Mutating a nanobody at its interface with a Corynebacterium HMA domain

The starting design is a 123-residue nanobody, modelled with its CDR3 loop lying along an exposed strand and a neighbouring helix of an HMA domain-containing protein from Corynebacterium. All structures here are predicted, and every binding outcome is computed from them, not measured.

Target: MQKTYTLHGTLNDFSRENLITQVSELPGMQGAELAQSEKASNEWTLEVTGELISDEWIEGTVESAGLVVNEDD

Starting binder: QVQLVESGGGLAKPGGSLRLSCVATGTFFSIIRAGWYRQAPGKDRELVAEIRSDGRTAYADSVKGRFTISRDDAKNAVYLQMSDLKSEDTAVYYCNIIALFTSPTTVRINHYWGQGTRVTVSS

Co-folded model of the target and the binder:
Amino acid sequence: MQKTYTLHGTLNDFSRENLITQVSELPGMQGAELAQSEKASNEWTLEVTGELISDEWIEGTVESAGLVVNEDD
Amino acid sequence: QVQLVESGGGLAKPGGSLRLSCVATGTFFSIIRAGWYRQAPGKDRELVAEIRSDGRTAYADSVKGRFTISRDDAKNAVYLQMSDLKSEDTAVYYCNIIALFTSPTTVRINHYWGQGTRVTVSS
């Protein structure tokens, strides 16, 4: 199962690694990728792969890192 | 892409020793966590030992004092030294590696599993 989220906010090298690590440790995760948008430095794409993907857990993790999950891709 | 090559399994007698090896092939990644899991026939897969990038380890109670996990980051390898083997240690052992890939714009984490290596402990 694979899902993609568009995120808005600021991350540095340390906080982006912390975020991706926290996401990868959620139950059922098999992989995660966080990529900075070429169009806007405060826009990110989060792609997750796993057996069970919870929007609530993903969004909660992202928001605790100070980012906003965009509903429109 | 990362592939895991496991070795070191086989037949052992009670009280014997085996050393499992797991080598991650590929480049441009770091191992942030690695572990060994085992699955005996008719049972669920269970964690045996885990080692983190900072060197912290964790072991299942059933193997504490008998098994030692270690890592060699220069070789991207993870080892499980098994001593004082018992019949209940008979299982297929799987290496699990959590790899981090970093570039200027992207960070990625993937979980990788080995194909399994069989350990049989019997007289």
């Amino acid at each position: 199962m694979q899902k993609t989220y568009t995120l808005h906010g600021t991350l540095n090298d340390f906080s982006r690694e912390n975020l991706i690590t926290q996401v990868s440790e959620l139950p059922g995760m098999q992989g995660a990728e966080l990529a900075q948008s070429e169009k806007a430095s405060n826009e990110w794409t989060l792609e997750v792969t796993g057996e069970l993907i919870s929007d609530e857990w993903i969004e909660g993790t992202v928001e605790s890192a100070g980012l906003v999950v965009n509903e429109d891709d | 892409q990362v592939q895991l090559v496991e070795s070191g399994g086989g037949l052992a007698k009670p009280g014997g020793s085996l050393r499992l090896s797991c080598v991650a092939t590929g480049t441009f990644f770091s191992i942030i966590r690695a572990g060994w899991y085992r699955q005996a026939p008719g049972k669920d897969r269970e964690l045996v030992a885990e080692i983190r990038s900072d060197g912290r380890t964790a072991y299942a109670d059933s193997v504490k004092g008998r098994f030692t996990i270690s890592r060699d980051d220069a070789k991207n390898a993870v080892y499980l030294q098994m001593s004082d083997l018992k019949s209940e240690d008979t299982a297929v052992y799987y290496c699990n590696i959590i790899a981090l890939f970093t570039s200027p714009t992207t960070v990625r984490i993937n979980h990788y599993w080995g194909q399994g290596t069989r350990v049989t402990v019997s007289s």

Numbering runs sequentially along each chain and follows no antibody scheme. The binder's Thr105, Val107, Ile109 and His111 pair through their backbone with the target's Gln36, Leu34, Ala32 and Gln30, respectively. Val107, Ile109 and Leu100 also lean against the target helix, while the backbone of Ser103 and Pro104 hydrogen-bonds to its Arg16. The binder's Arg33, in CDR1, and Arg108 form salt bridges with the target's Glu25 and Glu33. Each candidate is compared with the parent, the best design up to that point, and all mutations are in the binder.

Introducing T105W and T106I is predicted to strengthen binding. Trp105 keeps the backbone pairing and lays its ring against the target's Gln36 and Glu38, while Ile106 covers Glu33 and Ala35 of the target as threonine did. The larger nonpolar side chains probably bury more of the strand, though their contributions cannot be separated. This candidate becomes the parent.

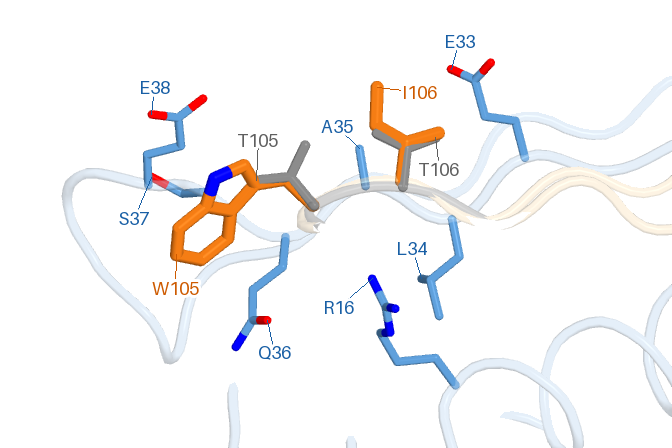
T105W and T106I beside the target's Glu33, Ala35, Gln36 and Glu38, with old side chains gray, new ones orange and target residues blue. Here and below, any dashes link polar atoms that lie close in one sampled model; the discussion ignores those that don't recur across predictions.

With P104M and V107S, the binder appears to bind less tightly in the model. Met104 preserves the backbone bond to the target's Arg16. Valine at 107 nestled among the target's Arg16, Glu17, Ile20 and Leu34, but serine's side chain reaches only Ile20. A small polar group probably fills this partly hydrophobic hollow poorly.

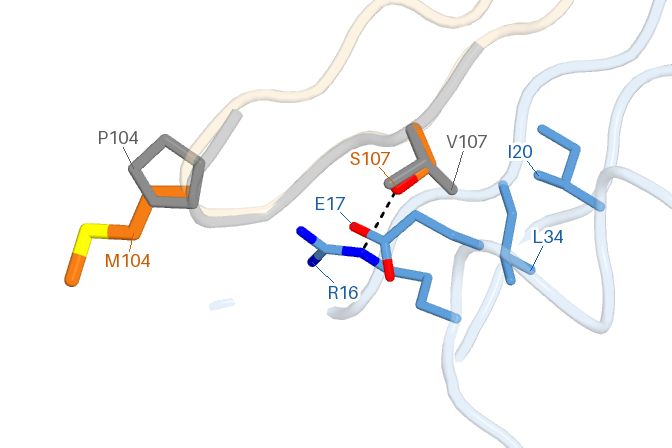
V107S and P104M near the target's Arg16, Glu17, Ile20 and Leu34.

With S103Y and P104R, the predicted association seems to hold. Both positions still bond to the target's Arg16 through their backbone, which may explain why such different side chains are tolerated. The parent stays.

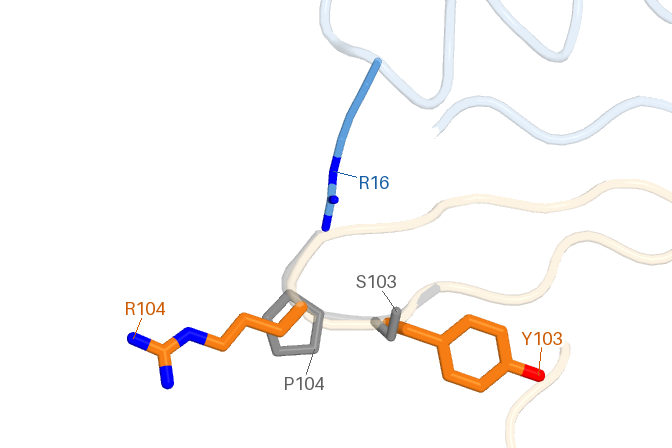
S103Y and P104R beside the target's Arg16.

The R33F and R108F candidate is predicted to bind far worse than the parent. Phenylalanine cannot reproduce the arginines' salt bridges to the target's Glu25 and Glu33. Lost charge pairing is a plausible cause, but the model finds no reliable placement for this binder, so the new contacts are unknown.

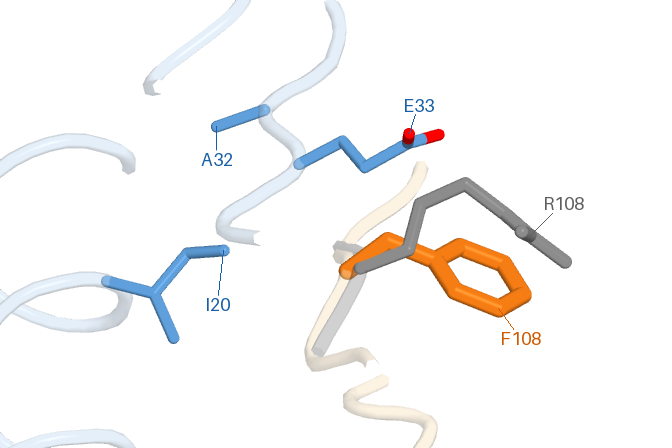
R108F with the target's Ile20, Ala32 and Glu33.

Together, P104W and I109T leave computed affinity about unchanged. Trp104 retains the backbone bond to the target's Arg16. Thr109 gives up isoleucine's contact with the target's Thr21 but adds hydrogen bonds to Ser24 and the Ala32 backbone, perhaps in compensation. The binder's Arg108 loses its salt bridge, suggesting that this pairing is dispensable. The parent is retained.

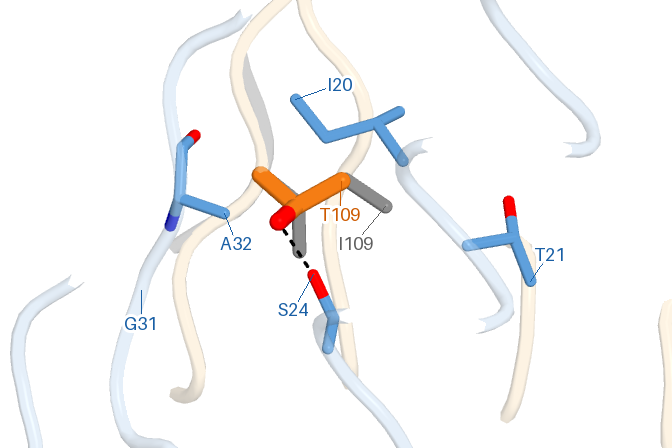
I109T among the target's Ile20, Thr21, Ser24 and Ala32.

A candidate carrying L100F and T102L is expected to bind more loosely. Phe100 rests on the target's Glu17 as leucine did, and position 102 remains peripheral. Elsewhere, the parent's salt bridge from Arg52, in CDR2, to the target's Glu25 disappears, as does Val107's contact with Glu17. The added bulk may shift the binder slightly.

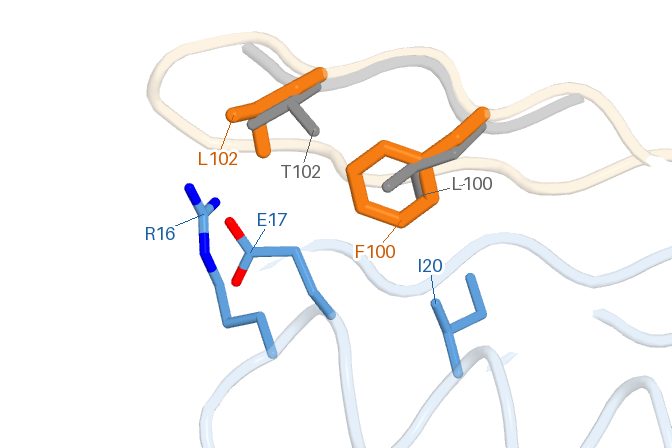
L100F and T102L near the target's Arg16, Glu17 and Ile20.

Introducing T102Q and S103Y is predicted to leave binding intact. Gln102 only grazes the target's Glu17, and this time Tyr103 lacks the backbone bond to the target's Arg16. That bond apparently matters little on its own. The parent is unchanged.

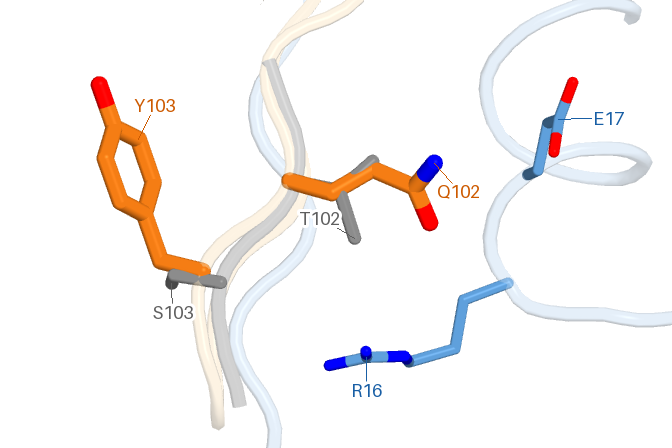
T102Q and S103Y beside the target's Arg16 and Glu17.

With L100A and I109M, the modelled binder appears to hold the target less tightly. Met109 reproduces isoleucine's contacts, but Ala100 is too short to maintain leucine's contact with the target's Glu17, which the binder's Val107 also loses. Thinner coverage of this end of the helix is the likelier cause.

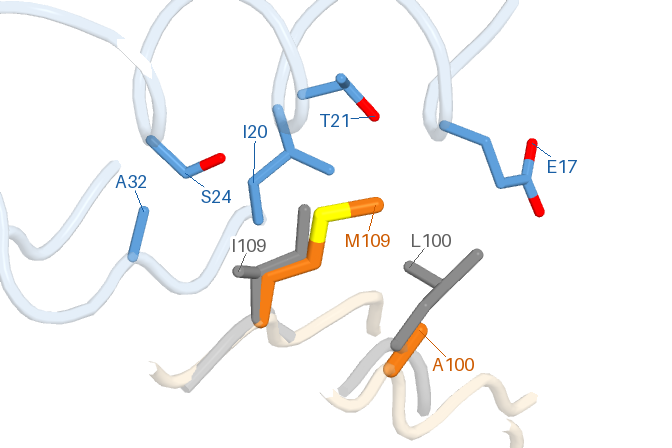
I109M and L100A near the target's Glu17, Ile20, Thr21 and Ser24.

With F28G, S103Q, I109V and N110Q, the predicted association improves. Position 28 makes no lasting contact before or after, and Gln103 keeps the backbone bond to the target's Arg16. Val109 stays against the target's Ile20 and Ser24 while releasing Thr21. Gln110, longer than asparagine, gains a hydrogen bond to the target's Gln30 backbone. That bond may help, but no mutation is tested alone. All four pass into the new parent, even though Arg108's salt bridge lapses.

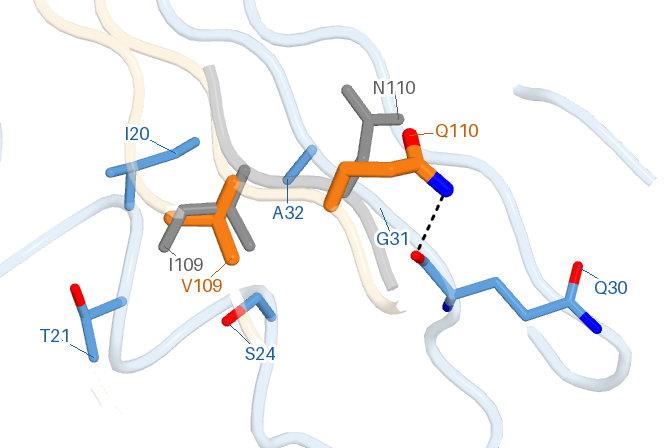
I109V and N110Q beside the target's Ile20, Ser24, Gln30 and Ala32.

The I98V and H111F candidate is judged better than this parent in predicted binding. Val98 only brushes the target's Ser24. Phe111 trades histidine's hydrogen bond to the Ser24 backbone for close contact with Ser24 and Met29, while remaining against Gln30. The binder's Arg33 now hydrogen-bonds to Ser24. A nonpolar ring with arginine supplying the polar bonds may suit this patch better, and both mutations are carried forward.

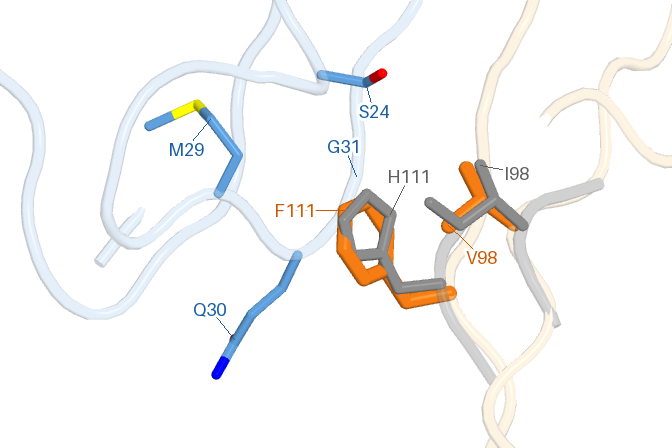
H111F and I98V near the target's Ser24, Met29 and Gln30.

Combining R33K, T102Y, V107I and F111L lowers computed affinity. Lys33 keeps the positive charge but loses arginine's bonds to the target's Ser24 and Glu25, and Leu111 no longer reaches Ser24 or Met29. Ile107 matches valine's contacts. Tyr102 engages the target's Arg16, but the backbone bonds from positions 103 and 104 vanish. The losses probably outweigh tyrosine's gain.

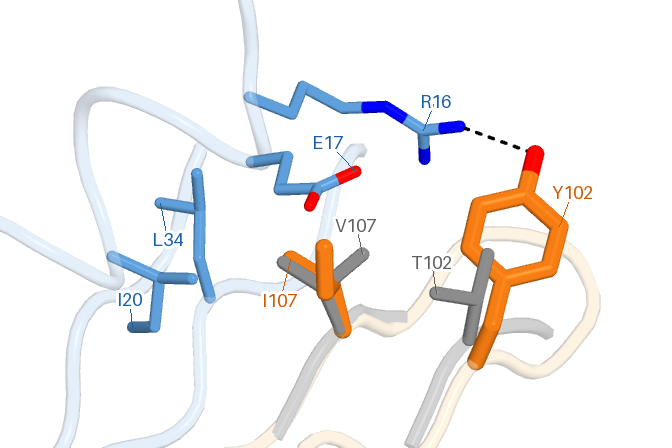
V107I and T102Y near the target's Arg16, Glu17, Ile20 and Leu34.

The pair I32T and R33Q is expected to bind more loosely than the parent. Thr32 preserves isoleucine's contact with the target's Thr21, whereas Gln33 loses the bonds to Ser24 and scarcely reaches Glu25. Taken with the lysine result, this suggests that the site favors arginine's combination of charge, reach and hydrogen-bond donors.

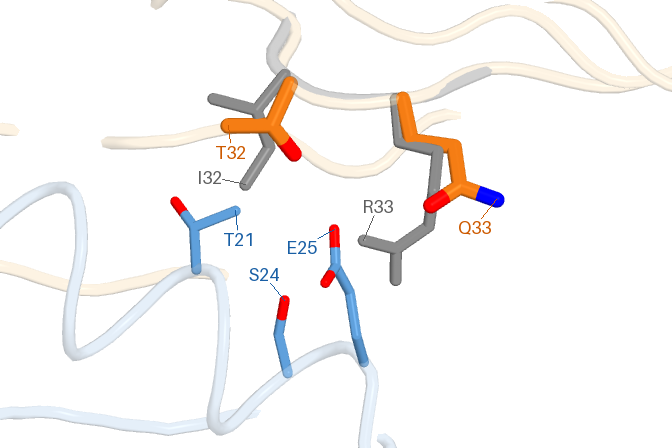
R33Q and I32T beside the target's Thr21, Ser24 and Glu25.

Introducing L100H and T102L is predicted to weaken binding greatly. Both new side chains lie against the target's Glu17, but the binder's Val107 loses contact with it. The hydrogen bonds from Gln103 to the target's Arg16 and from Trp105 to its Glu38 also disappear. The loop may be seated less well, although these changes do not fully explain so large a drop.

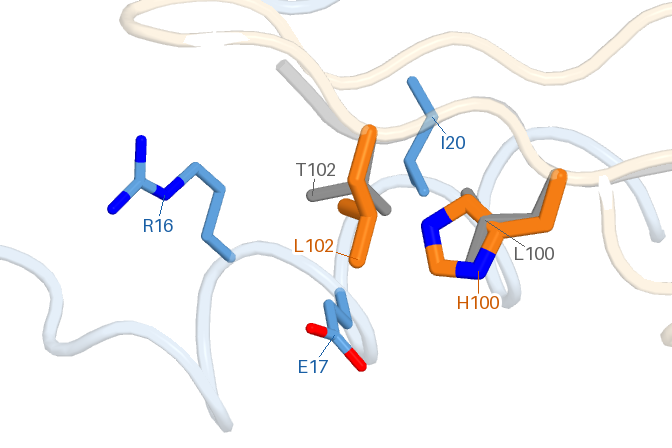
L100H and T102L near the target's Arg16, Glu17 and Ile20.

With R33E and R52Y, the binder appears in the prediction to bind less tightly. Both arginines formed salt bridges with the target's Glu25, and neither replacement stays in touch with the target. Tyrosine removes a complementary charge, and glutamate probably adds repulsion.

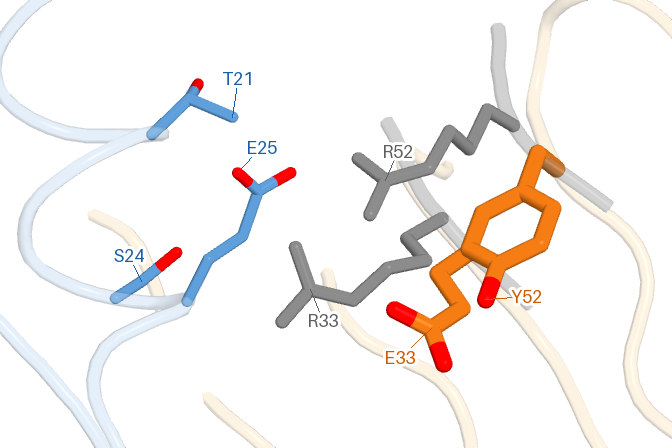
R33E and R52Y near the target's Ser24 and Glu25.

With P104D and I106Y, the computed association holds steady. Asp104 keeps the backbone bond to the target's Arg16, and Tyr106 covers Glu33 and Ala35 as isoleucine did, suggesting room for a ring there. The binder's Arg108 regains its salt bridge while Trp105 loses its hydrogen bond to the target's Glu38. The parent remains.

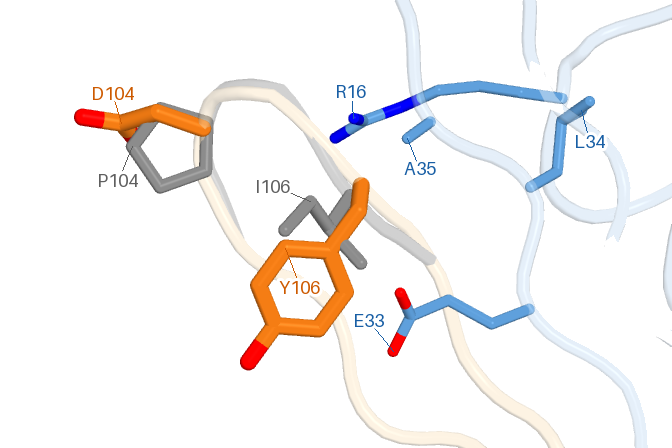
I106Y and P104D beside the target's Arg16, Glu33 and Ala35.

The L100H and F111W candidate is judged far worse in predicted binding. His100 hydrogen-bonds to the target's Glu17 in place of leucine's nonpolar contact, and Trp111 touches Met29 and Gln30 but misses Ser24. The binder's backbone bonds to the target's Arg16 are lost. Both His100 candidates fall sharply, which points to histidine, though each carries a second mutation.

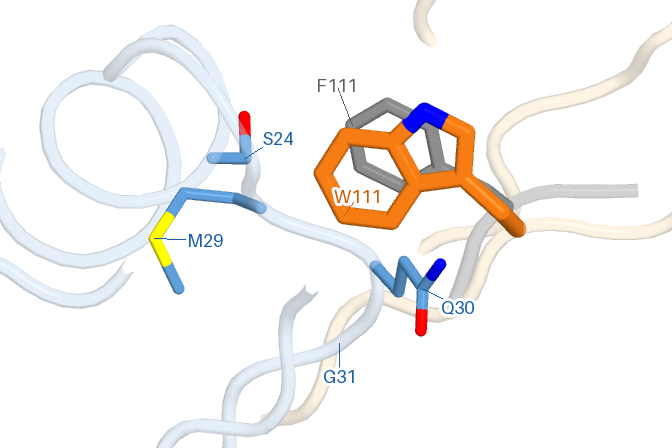
F111W beside the target's Ser24, Met29 and Gln30.

Together, W105T, I106T, V109I and F111H lower predicted affinity. These mutations restore the starting residues. Backbone pairing survives, and Ile109 gains contact with the target's Gly31 and Ala32, but Thr105 leaves Gln36 and Glu38 uncovered and His111 no longer rests against Met29. Side-chain coverage at the ends of the strand therefore seems to add to what backbone pairing provides.

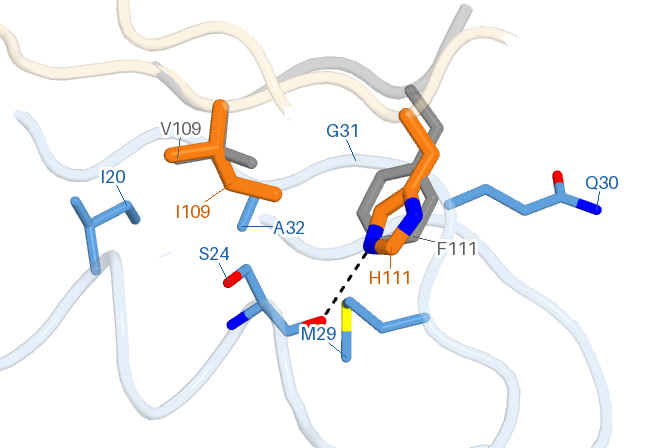
V109I and F111H near the target's Ile20, Ser24, Met29, Gln30 and Ala32.

The best design overall carries F28G, I98V, S103Q, T105W, T106I, I109V, N110Q and H111F. Its interface is modelled with confidence, and it is predicted to bind far better than the starting nanobody.

Final binder: QVQLVESGGGLAKPGGSLRLSCVATGTGFSIIRAGWYRQAPGKDRELVAEIRSDGRTAYADSVKGRFTISRDDAKNAVYLQMSDLKSEDTAVYYCNIVALFTQPWIVRVQFYWGQGTRVTVSS

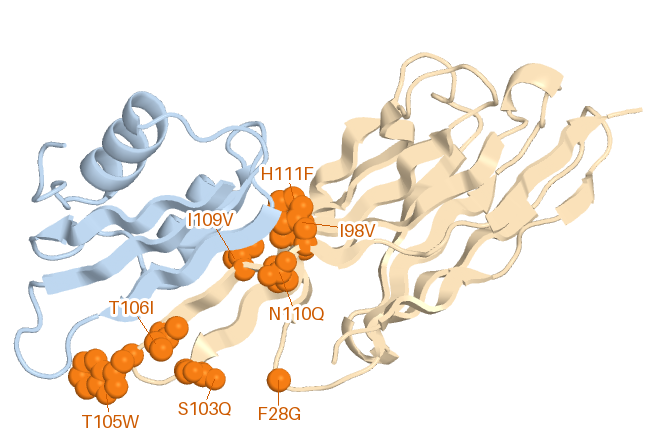
The final complex, with the target pale blue, the binder pale orange and side chains that differ from the start shown as orange spheres.

For this target, the predictions favor a CDR3 whose backbone pairs with the exposed strand through binder positions 105, 107, 109 and 111. They favor large aromatic residues at the ends, with Trp105 over the target's Gln36 and Glu38, and Phe111 against its Ser24, Met29 and Gln30. Between these, compact branched side chains at 107 and 109 meet the target's Ile20, and isoleucine or tyrosine at 106 covers its Glu33 and Ala35. Leu100 is preferred against the target's Glu17, Gln110 reaches its Gln30 backbone, and Arg33 and Arg52 complement its Glu25. Positions 103 and 104, which bond through their backbone, accept varied side chains, and Arg108's salt bridge appears optional.

The predictions discourage replacing Arg33, even with lysine, putting serine at 107, and exchanging Leu100 for alanine, phenylalanine or especially histidine. Because mutations always come in groups here, each of these preferences remains an inference.